# Antibody loops at the surface of a DUF982 protein

The target is a DUF982 domain-containing protein from Hyphomicrobiales.

Target sequence, possibly a single domain (residues cited without a prefix): MRDSWETPVKVMFNGDTRDSASTMDAADCVFSCCPEESGPVYDTAMRCFAEVFDERQSPTKARDAFVELIESSPSIEIVATR

Starting antibody Fv (heavy chain H:, light chain L:, each numbered sequentially): VH: QVQLQESGPGLVAPSQSLSITCTVSGFSLDLVQINWVRQPPGKGLEWLGMILSGTASAYNSALKSRLSISKDNSKSQVFLKMNSLHTDDTARYYCARVTNNAFDYWGQGTTLTVSS VL: DIVLTQSPASLSASVGETVTITCRASGNPSNDLAWYQQKQGKSPQLLVYYANNLKDGVPSRFSGSGSGTQYSLKINSLQPEDFGSYYCQHQHLSRATFGGGTKLEIK

Predicted structure:
Amino acid sequence: MRDSWETPVKVMFNGDTRDSASTMDAADCVFSCCPEESGPVYDTAMRCFAEVFDERQSPTKARDAFVELIESSPSIEIVATR
Amino acid sequence: QVQLQESGPGLVAPSQSLSITCTVSGFSLDLVQINWVRQPPGKGLEWLGMILSGTASAYNSALKSRLSISKDNSKSQVFLKMNSLHTDDTARYYCARVTNNAFDYWGQGTTLTVSS
Amino acid sequence: DIVLTQSPASLSASVGETVTITCRASGNPSNDLAWYQQKQGKSPQLLVYYANNLKDGVPSRFSGSGSGTQYSLKINSLQPEDFGSYYCQHQHLSRATFGGGTKLEIK
């Protein structure tokens, strides 16, 4: 299964922007930007990422979970999904 | 067949640094999480850290200032480095693969003795 | 971080007995709870993942159960090869935590 999203998610954190175009990119983003994050939305996203890496979940589902996590985070802002 | 094997120096003096290599075979490191665990003689298991990518890594908070985990996917190797060793760091060191949020394969472990 | 508290710390039992080891979590691990067996001088071996799924090749006399913050490993009809140490463990994609262990000894 290829871990690639057709539509990247662009976020802003501390004035810097970054693109996530895969579940691995999303994991990298979360570990960089949200090292102390916790709670049900965070836990759901992390489980979803792990399931994609185990080939038991669609990368599209991980993208949706990542977007929801970022939308719930006070320190990160979605700039674009395209 | 999935295999992991640790190799390290065996004996190291206090204040020096440890470097242990985990060599894997039978699977690719590209999207697979590797964890390091140690076990002091006669004691339980202590999680040290994990690596998924160069950015996606995490460490035991009590040891974080002394630990570094890295990998080279093309060599099928994961590296554990620990600085400023104490005699309390004497333990058997394991690397393990993650599937289903559990450590499904472990190496045989390598013993590190830190002795003055 | 979730703290895992295993009980008992040690247990003596005879071949043929049934034993239960428990693991209590300080927060809800959402069934991301594994059990490992470690025989003297050997690496740990996975028994159970996701609280109640047996790894392939593990004898059916082992079973995991629980939800919320309370989890158990049950060993029916103990065999000589079952003596050793047992650990519970929690892990998502990030940090992992082990329980303190339970040593199972022959009576």

All structures and changes in binding described here are predictions, not measurements.

## The heavy-chain leucines and CDR-L3

Step 1, H:L31G + H:L52P, is predicted to impair binding severely. In the starting design, which is the reference until a variant betters it, both leucines rest against target F53, and H:L52 also meets M24. The variant cannot be placed reliably, but the loss of this hydrophobic cover is a plausible cause.

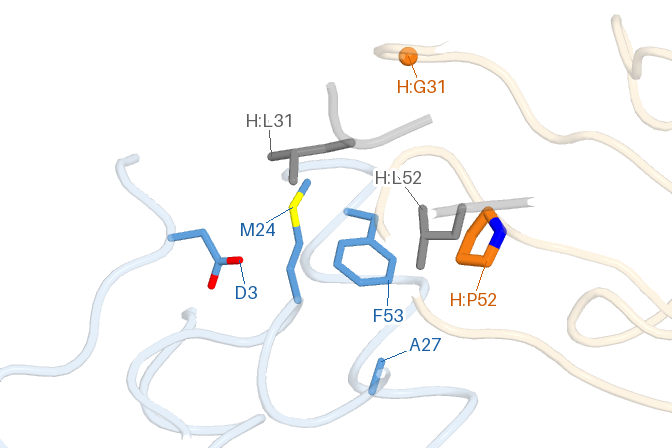
H:L52P and H:L31G with target M24, A27 and F53, showing old side chains in gray, new ones in orange and target residues in blue. Dashes in these pictures mark polar contacts in a single prediction; the discussion ignores those that don't recur across predictions.

Step 2, H:N101D + L:S94Y, is expected to reduce affinity. H:N101 grazes A50 and D54, while L:S94 lies against F31. The new contacts are uncertain: aspartate may repel D54, or tyrosine may crowd F31.

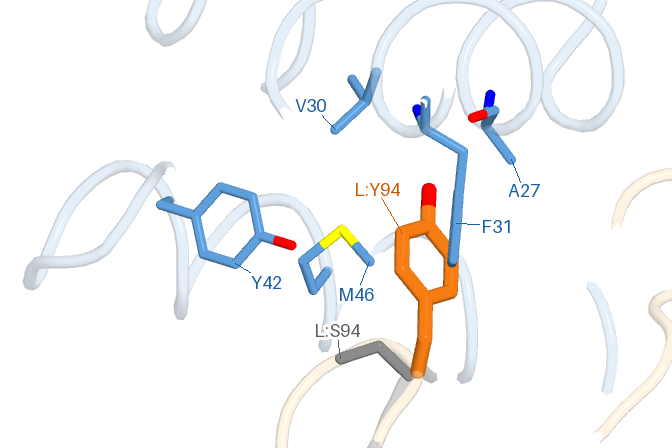
L:S94Y overlaid on the reference pose, with target F31, Y42 and M46.

With L:D32Q + L:S94V in step 3, the modelled interface deteriorates sharply. L:D32 forms a salt bridge with R47, which neutral glutamine cannot reproduce, and valine replaces a small hydroxyl side chain beside F31 with a branched one. No dependable binding mode emerges, and either replacement could be responsible.

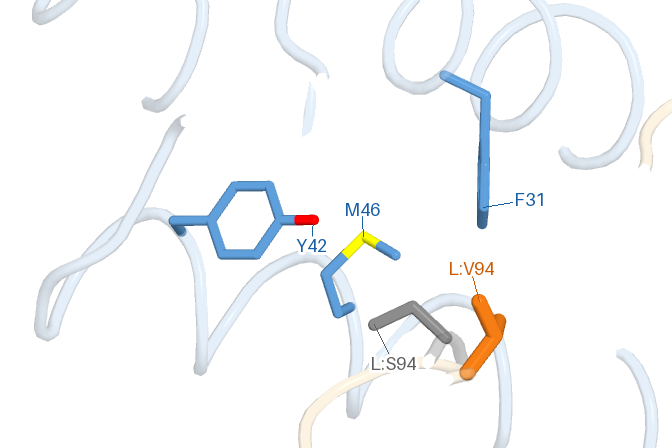
L:S94V overlaid on the reference pose, with target F31, Y42 and M46.

Step 4, L:L93E + L:S94A, is expected to reduce affinity greatly. L:L93 nestles among F31, M46, F49 and F53, with L:S94 alongside at F31. The variant's position is unresolved, but burying a charge in this hydrophobic patch probably costs more than losing the serine hydroxyl.

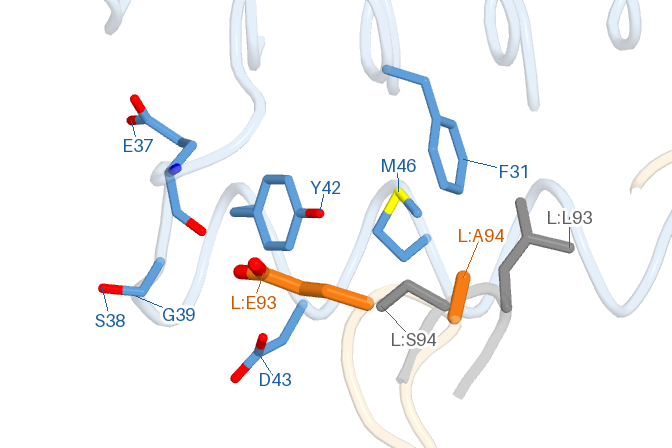
L:L93E and L:S94A overlaid on the reference pose, with target F31, Y42, D43 and M46.

## CDR-H2, CDR-H3 and the light-chain loops

In step 5, H:T55F + H:V98Y is predicted to impair binding markedly. H:T55 leans on D28, and H:V98 only brushes D54. Large rings may fit poorly beside these acidic residues, though there is no trustworthy model of the complex to show which one matters.

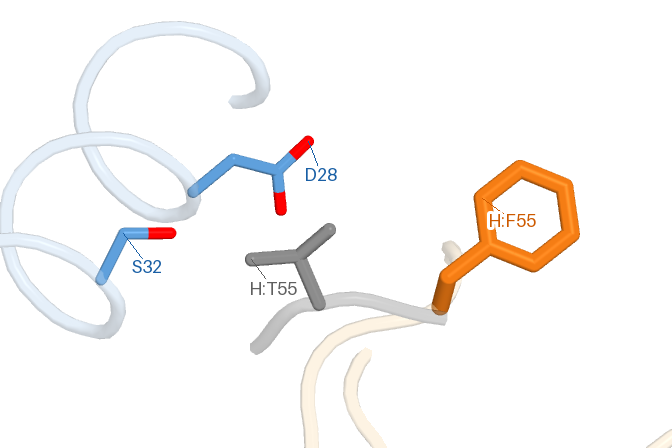
H:T55F overlaid on the reference pose, with target D28 and S32.

Step 6 introduces H:N101G + L:L93Y, and the modelled interface deteriorates. Glycine removes a side chain that hardly reaches A50 and D54, while tyrosine adds bulk and a hydroxyl where leucine fills the hydrophobic patch. Burying that hydroxyl could be costly, but the new geometry is uncertain.

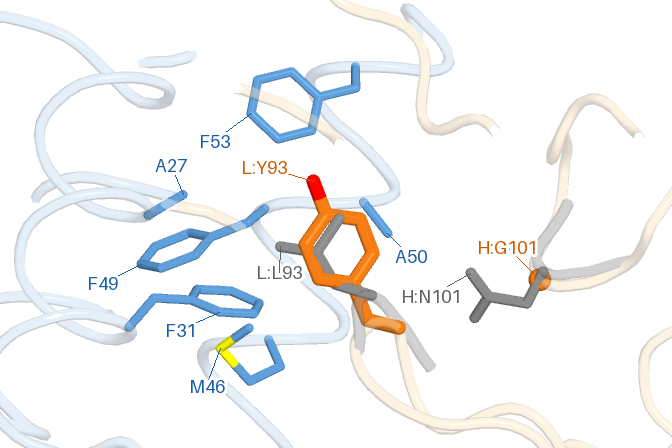
L:L93Y and H:N101G with target F31, M46, F49, A50 and F53.

Step 7, H:S57I + L:H92N, is expected to enhance affinity and becomes the reference. Where L:H92 simply rests against D43, asparagine forms a hydrogen bond, its amide being a natural donor to a carboxylate. H:I57 skims F31 just as serine does. The new bond is the more visible explanation, although neither replacement is tested alone.

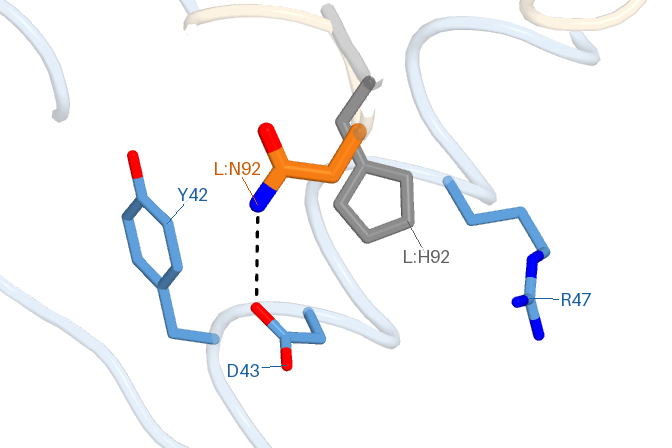
L:H92N with target Y42, D43 and R47.

Step 8, H:N100D + L:R95P, is predicted to impair binding severely. H:N100 hydrogen-bonds to R56 and, through its backbone, to D54; L:R95 has only a glancing contact with E36. The variant finds no convincing placement. An acid near D54 may be unfavorable, and proline may distort CDR-L3.

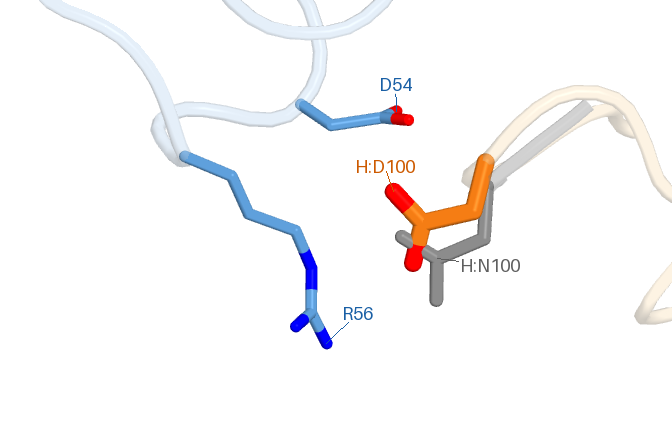
H:N100D overlaid on the reference pose, with target D54 and R56.

With H:A58L + L:D32E in step 9, the modelled interface deteriorates greatly. Glutamate retains the charge that pairs L:D32 with R47, but its extra length may spoil the fit. Leucine also adds bulk where H:A58 just reaches F31. The new contacts cannot be established.

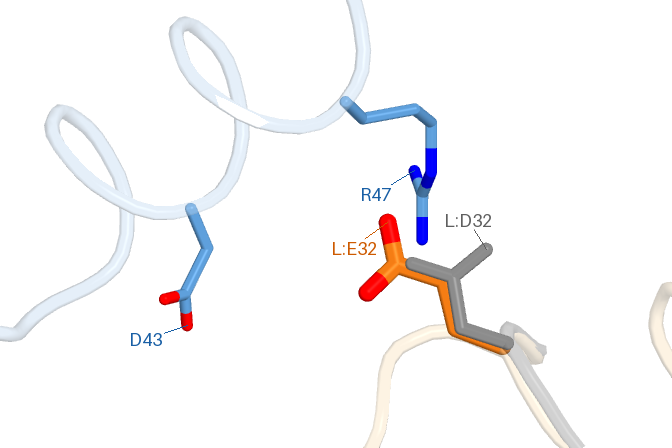
L:D32E overlaid on the reference pose, with target D43 and R47.

## Around target D28 and D54

Step 10, H:Q33R + H:A56T, is predicted to improve binding, and both replacements join the reference. H:Q33 has no lasting target contact, whereas arginine lies against A50 and forms a salt bridge with D54. Threonine keeps alanine's contact with F31 and adds hydrogen bonds to the side chain and backbone of D28. Supplying partners for these target acids apparently outweighs the loss of the bond between L:N92 and D43.

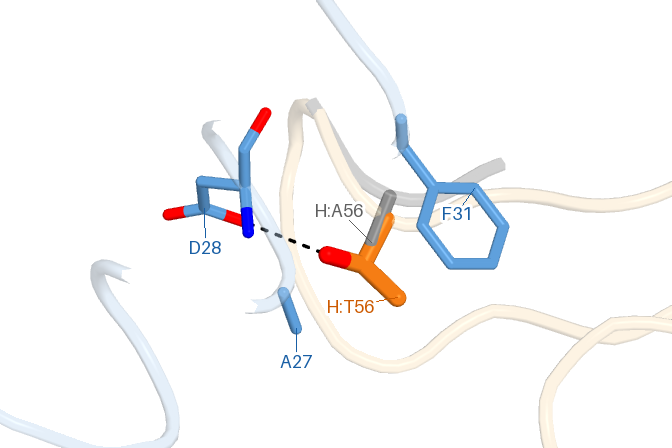
H:A56T with target A27, D28 and F31.

Step 11, H:R33Y + H:L52D, is expected to reduce affinity sharply. Tyrosine cannot maintain the salt bridge to D54, and aspartate puts a charge where leucine covers M24 and F53. Both are plausible liabilities, though the variant has no reliable bound arrangement.

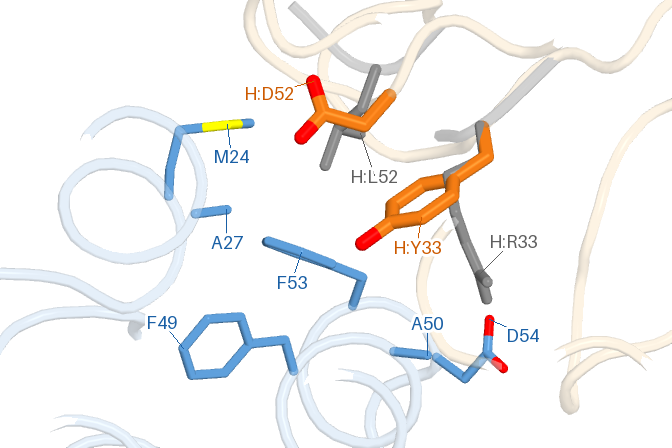
H:L52D and H:R33Y overlaid on the reference pose, with target M24, A50, F53 and D54.

In step 12, H:S53Y + H:N100F, the modelled interface deteriorates severely. Aromatic rings replace small polar residues that form hydrogen bonds, H:S53 with D28 and H:N100 with D54 and R56. Where the rings settle is unclear, but crowding or lost bonds could account for the result.

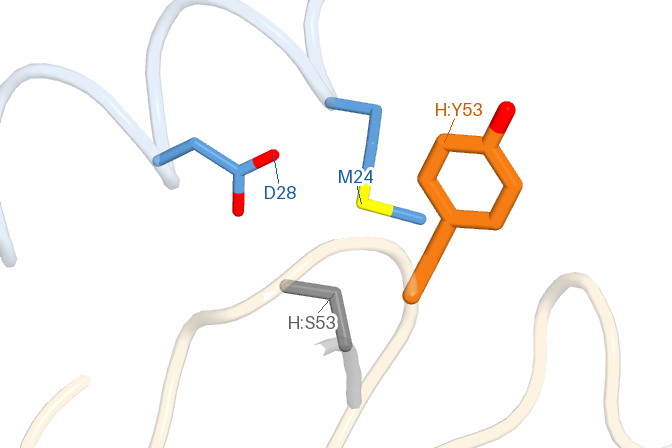
H:S53Y overlaid on the reference pose, with target M24 and D28.

Step 13, H:N100S + L:S30G, leaves predicted binding about the same and is not kept. H:S100 gives up the hydrogen bonds to D54 and R56, and L:G30 loses serine's bond and packing with R47, leaving only faint contacts. These bonds therefore seem dispensable, so steps 8 and 12 more likely reflect charge, bulk or the accompanying replacements.

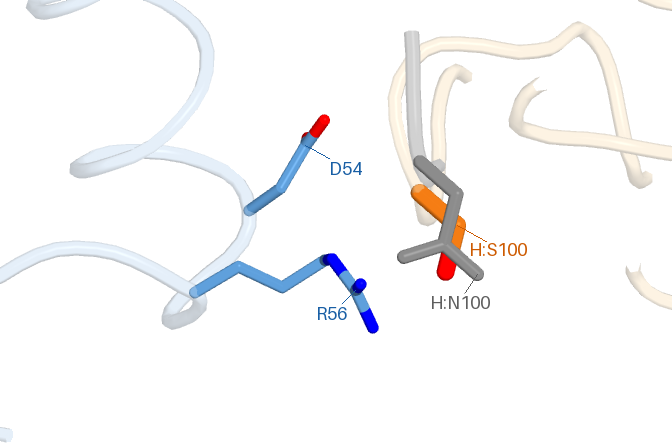
H:N100S with target D54 and R56.

With H:T55H + H:N101G in step 14, the modelled interface improves, giving a new reference. Histidine stays against D28 but loses threonine's contact with S32. Glycine preserves the backbone hydrogen bond that H:N101 by now makes to D54, which requires no side chain.

Elsewhere, L:L93 gains a backbone-to-backbone bond with M46 and L:S94 meets Y42, while H:N100 loses its hydrogen bonds and L:D32 comes close to the like-charged E51. The replaced residues' own contacts do not explain the gain, which may come from this wider resettling. The result also suggests that L:L93Y was the liability in step 6, although the background differs.

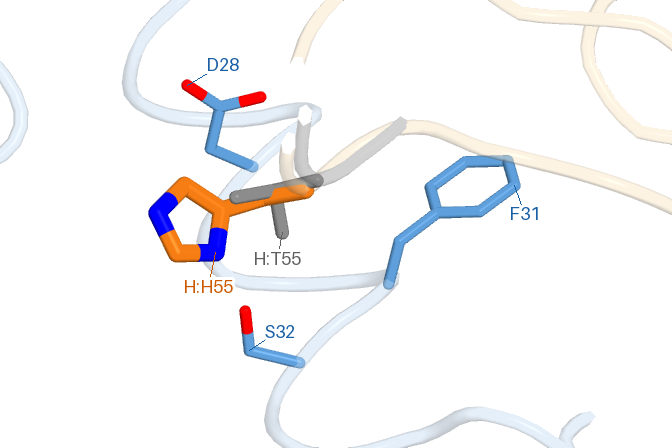
H:T55H with target D28, F31 and S32.

Step 15, H:L52I + H:T56I, is expected to reduce affinity. H:I52 keeps leucine's contacts with M24 and F53. H:I56 touches M24, A27 and F31 but, lacking a hydroxyl, loses threonine's hydrogen bonds to D28, and the bond from H:S53 to D28 also disappears. Extra hydrophobic contact seems a poor exchange for this polar network.

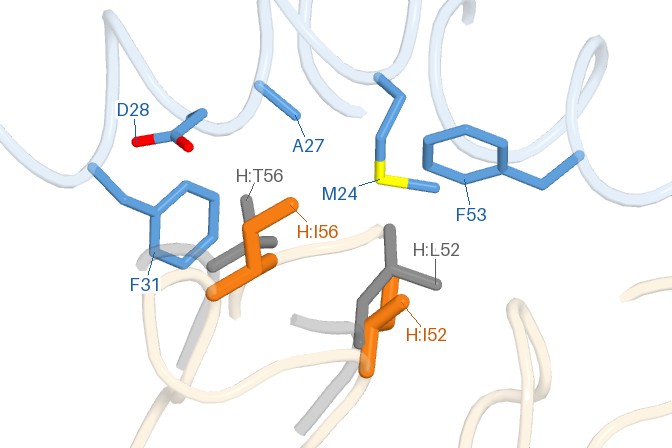
H:T56I and H:L52I with target M24, A27, D28, F31 and F53.

## The light chain from target D43 to R56

Step 16, L:Y50R + L:L93F, leaves expected affinity essentially unchanged, so the reference stands. Phenylalanine extends leucine's hydrophobic contacts to A27 and A50 but lacks the backbone bond to M46. Arginine loses tyrosine's hydrogen bond to D54 and, still touching R56, brings positive charges together.

Backbone-mediated bonds also appear from H:T56 to A27 and from H:N100 to D54, while L:D32 draws away from R47 and E51, and L:N92 from M46. Gains and losses may cancel.

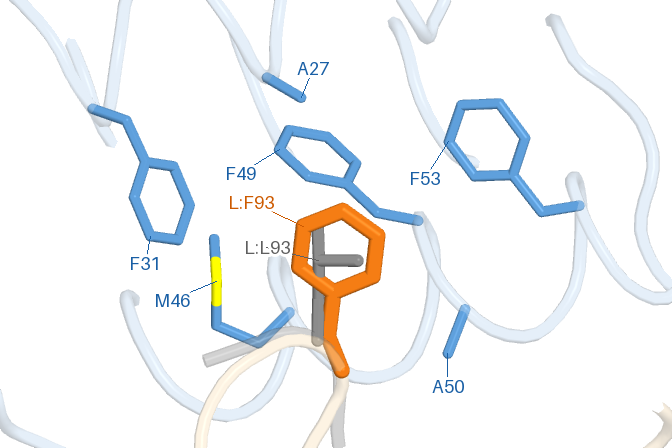
L:L93F with target A27, F31, M46, F49, A50 and F53.

Step 17, L:D32E + L:R95A, is predicted to impair binding greatly. In the reference, L:R95 now forms a salt bridge with D43, and L:D32 sits against R47 near E51. Alanine cannot form that bridge, and a longer acid might increase repulsion from E51, but the variant's placement is too uncertain to confirm either cause.

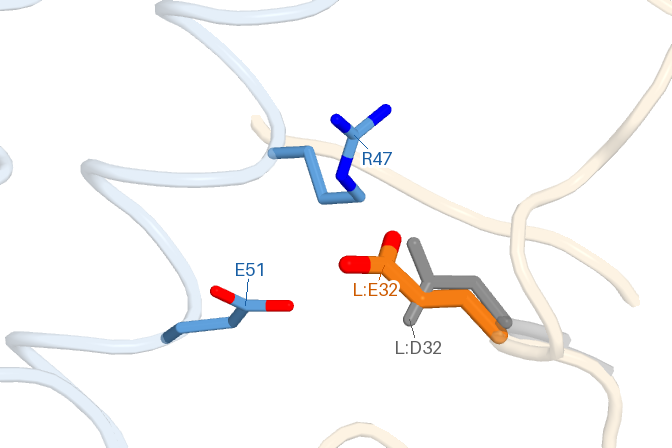
L:D32E overlaid on the reference pose, with target R47 and E51.

## The interface as a whole

The best design is the reference from step 14, carrying H:Q33R + H:T55H + H:A56T + H:S57I + H:N101G + L:H92N. It is predicted to bind far better than the starting antibody, with moderate confidence in the modelled interface.

Final sequence: VH: QVQLQESGPGLVAPSQSLSITCTVSGFSLDLVRINWVRQPPGKGLEWLGMILSGHTIAYNSALKSRLSISKDNSKSQVFLKMNSLHTDDTARYYCARVTNGAFDYWGQGTTLTVSS VL: DIVLTQSPASLSASVGETVTITCRASGNPSNDLAWYQQKQGKSPQLLVYYANNLKDGVPSRFSGSGSGTQYSLKINSLQPEDFGSYYCQHQNLSRATFGGGTKLEIK

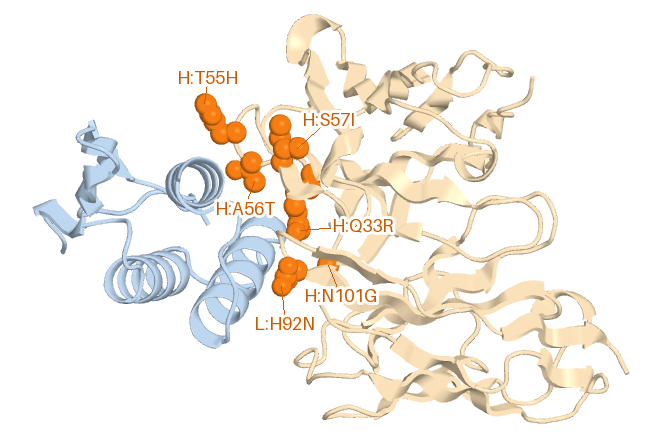
The final complex, with the target in pale blue, the binder in pale orange and side chains that differ from the start as orange spheres.

The predictions favor nonpolar side chains over the target's hydrophobic helical surface: H:L52 against M24 and F53, and L:L93 among F31, M46, F49 and F53. Phenylalanine appears tolerable at L:93. Next to it, the small L:S94 fits against F31 and M46 and hydrogen-bonds to Y42.

Around this core, they favor hydrogen-bond donors and positive charges facing the target's acids. H:S53 and H:T56 bond to D28, with H:H55 alongside. H:R33, L:Y50 and the backbone of H:G101 engage D54, while L:R95 pairs with D43 and framework H:K64 with E36. Aspartate is the preferred choice at L:32 beside R47, even though the final model shows packing there without the original salt bridge.

The predictions argue against acids in the hydrophobic core, proline at H:52, tyrosine at L:93, loss of the hydrogen bonds to D28, removal of H:R33 or L:R95, and longer side chains at L:32. Because every replacement is made with a partner, these preferences for individual positions remain inferences.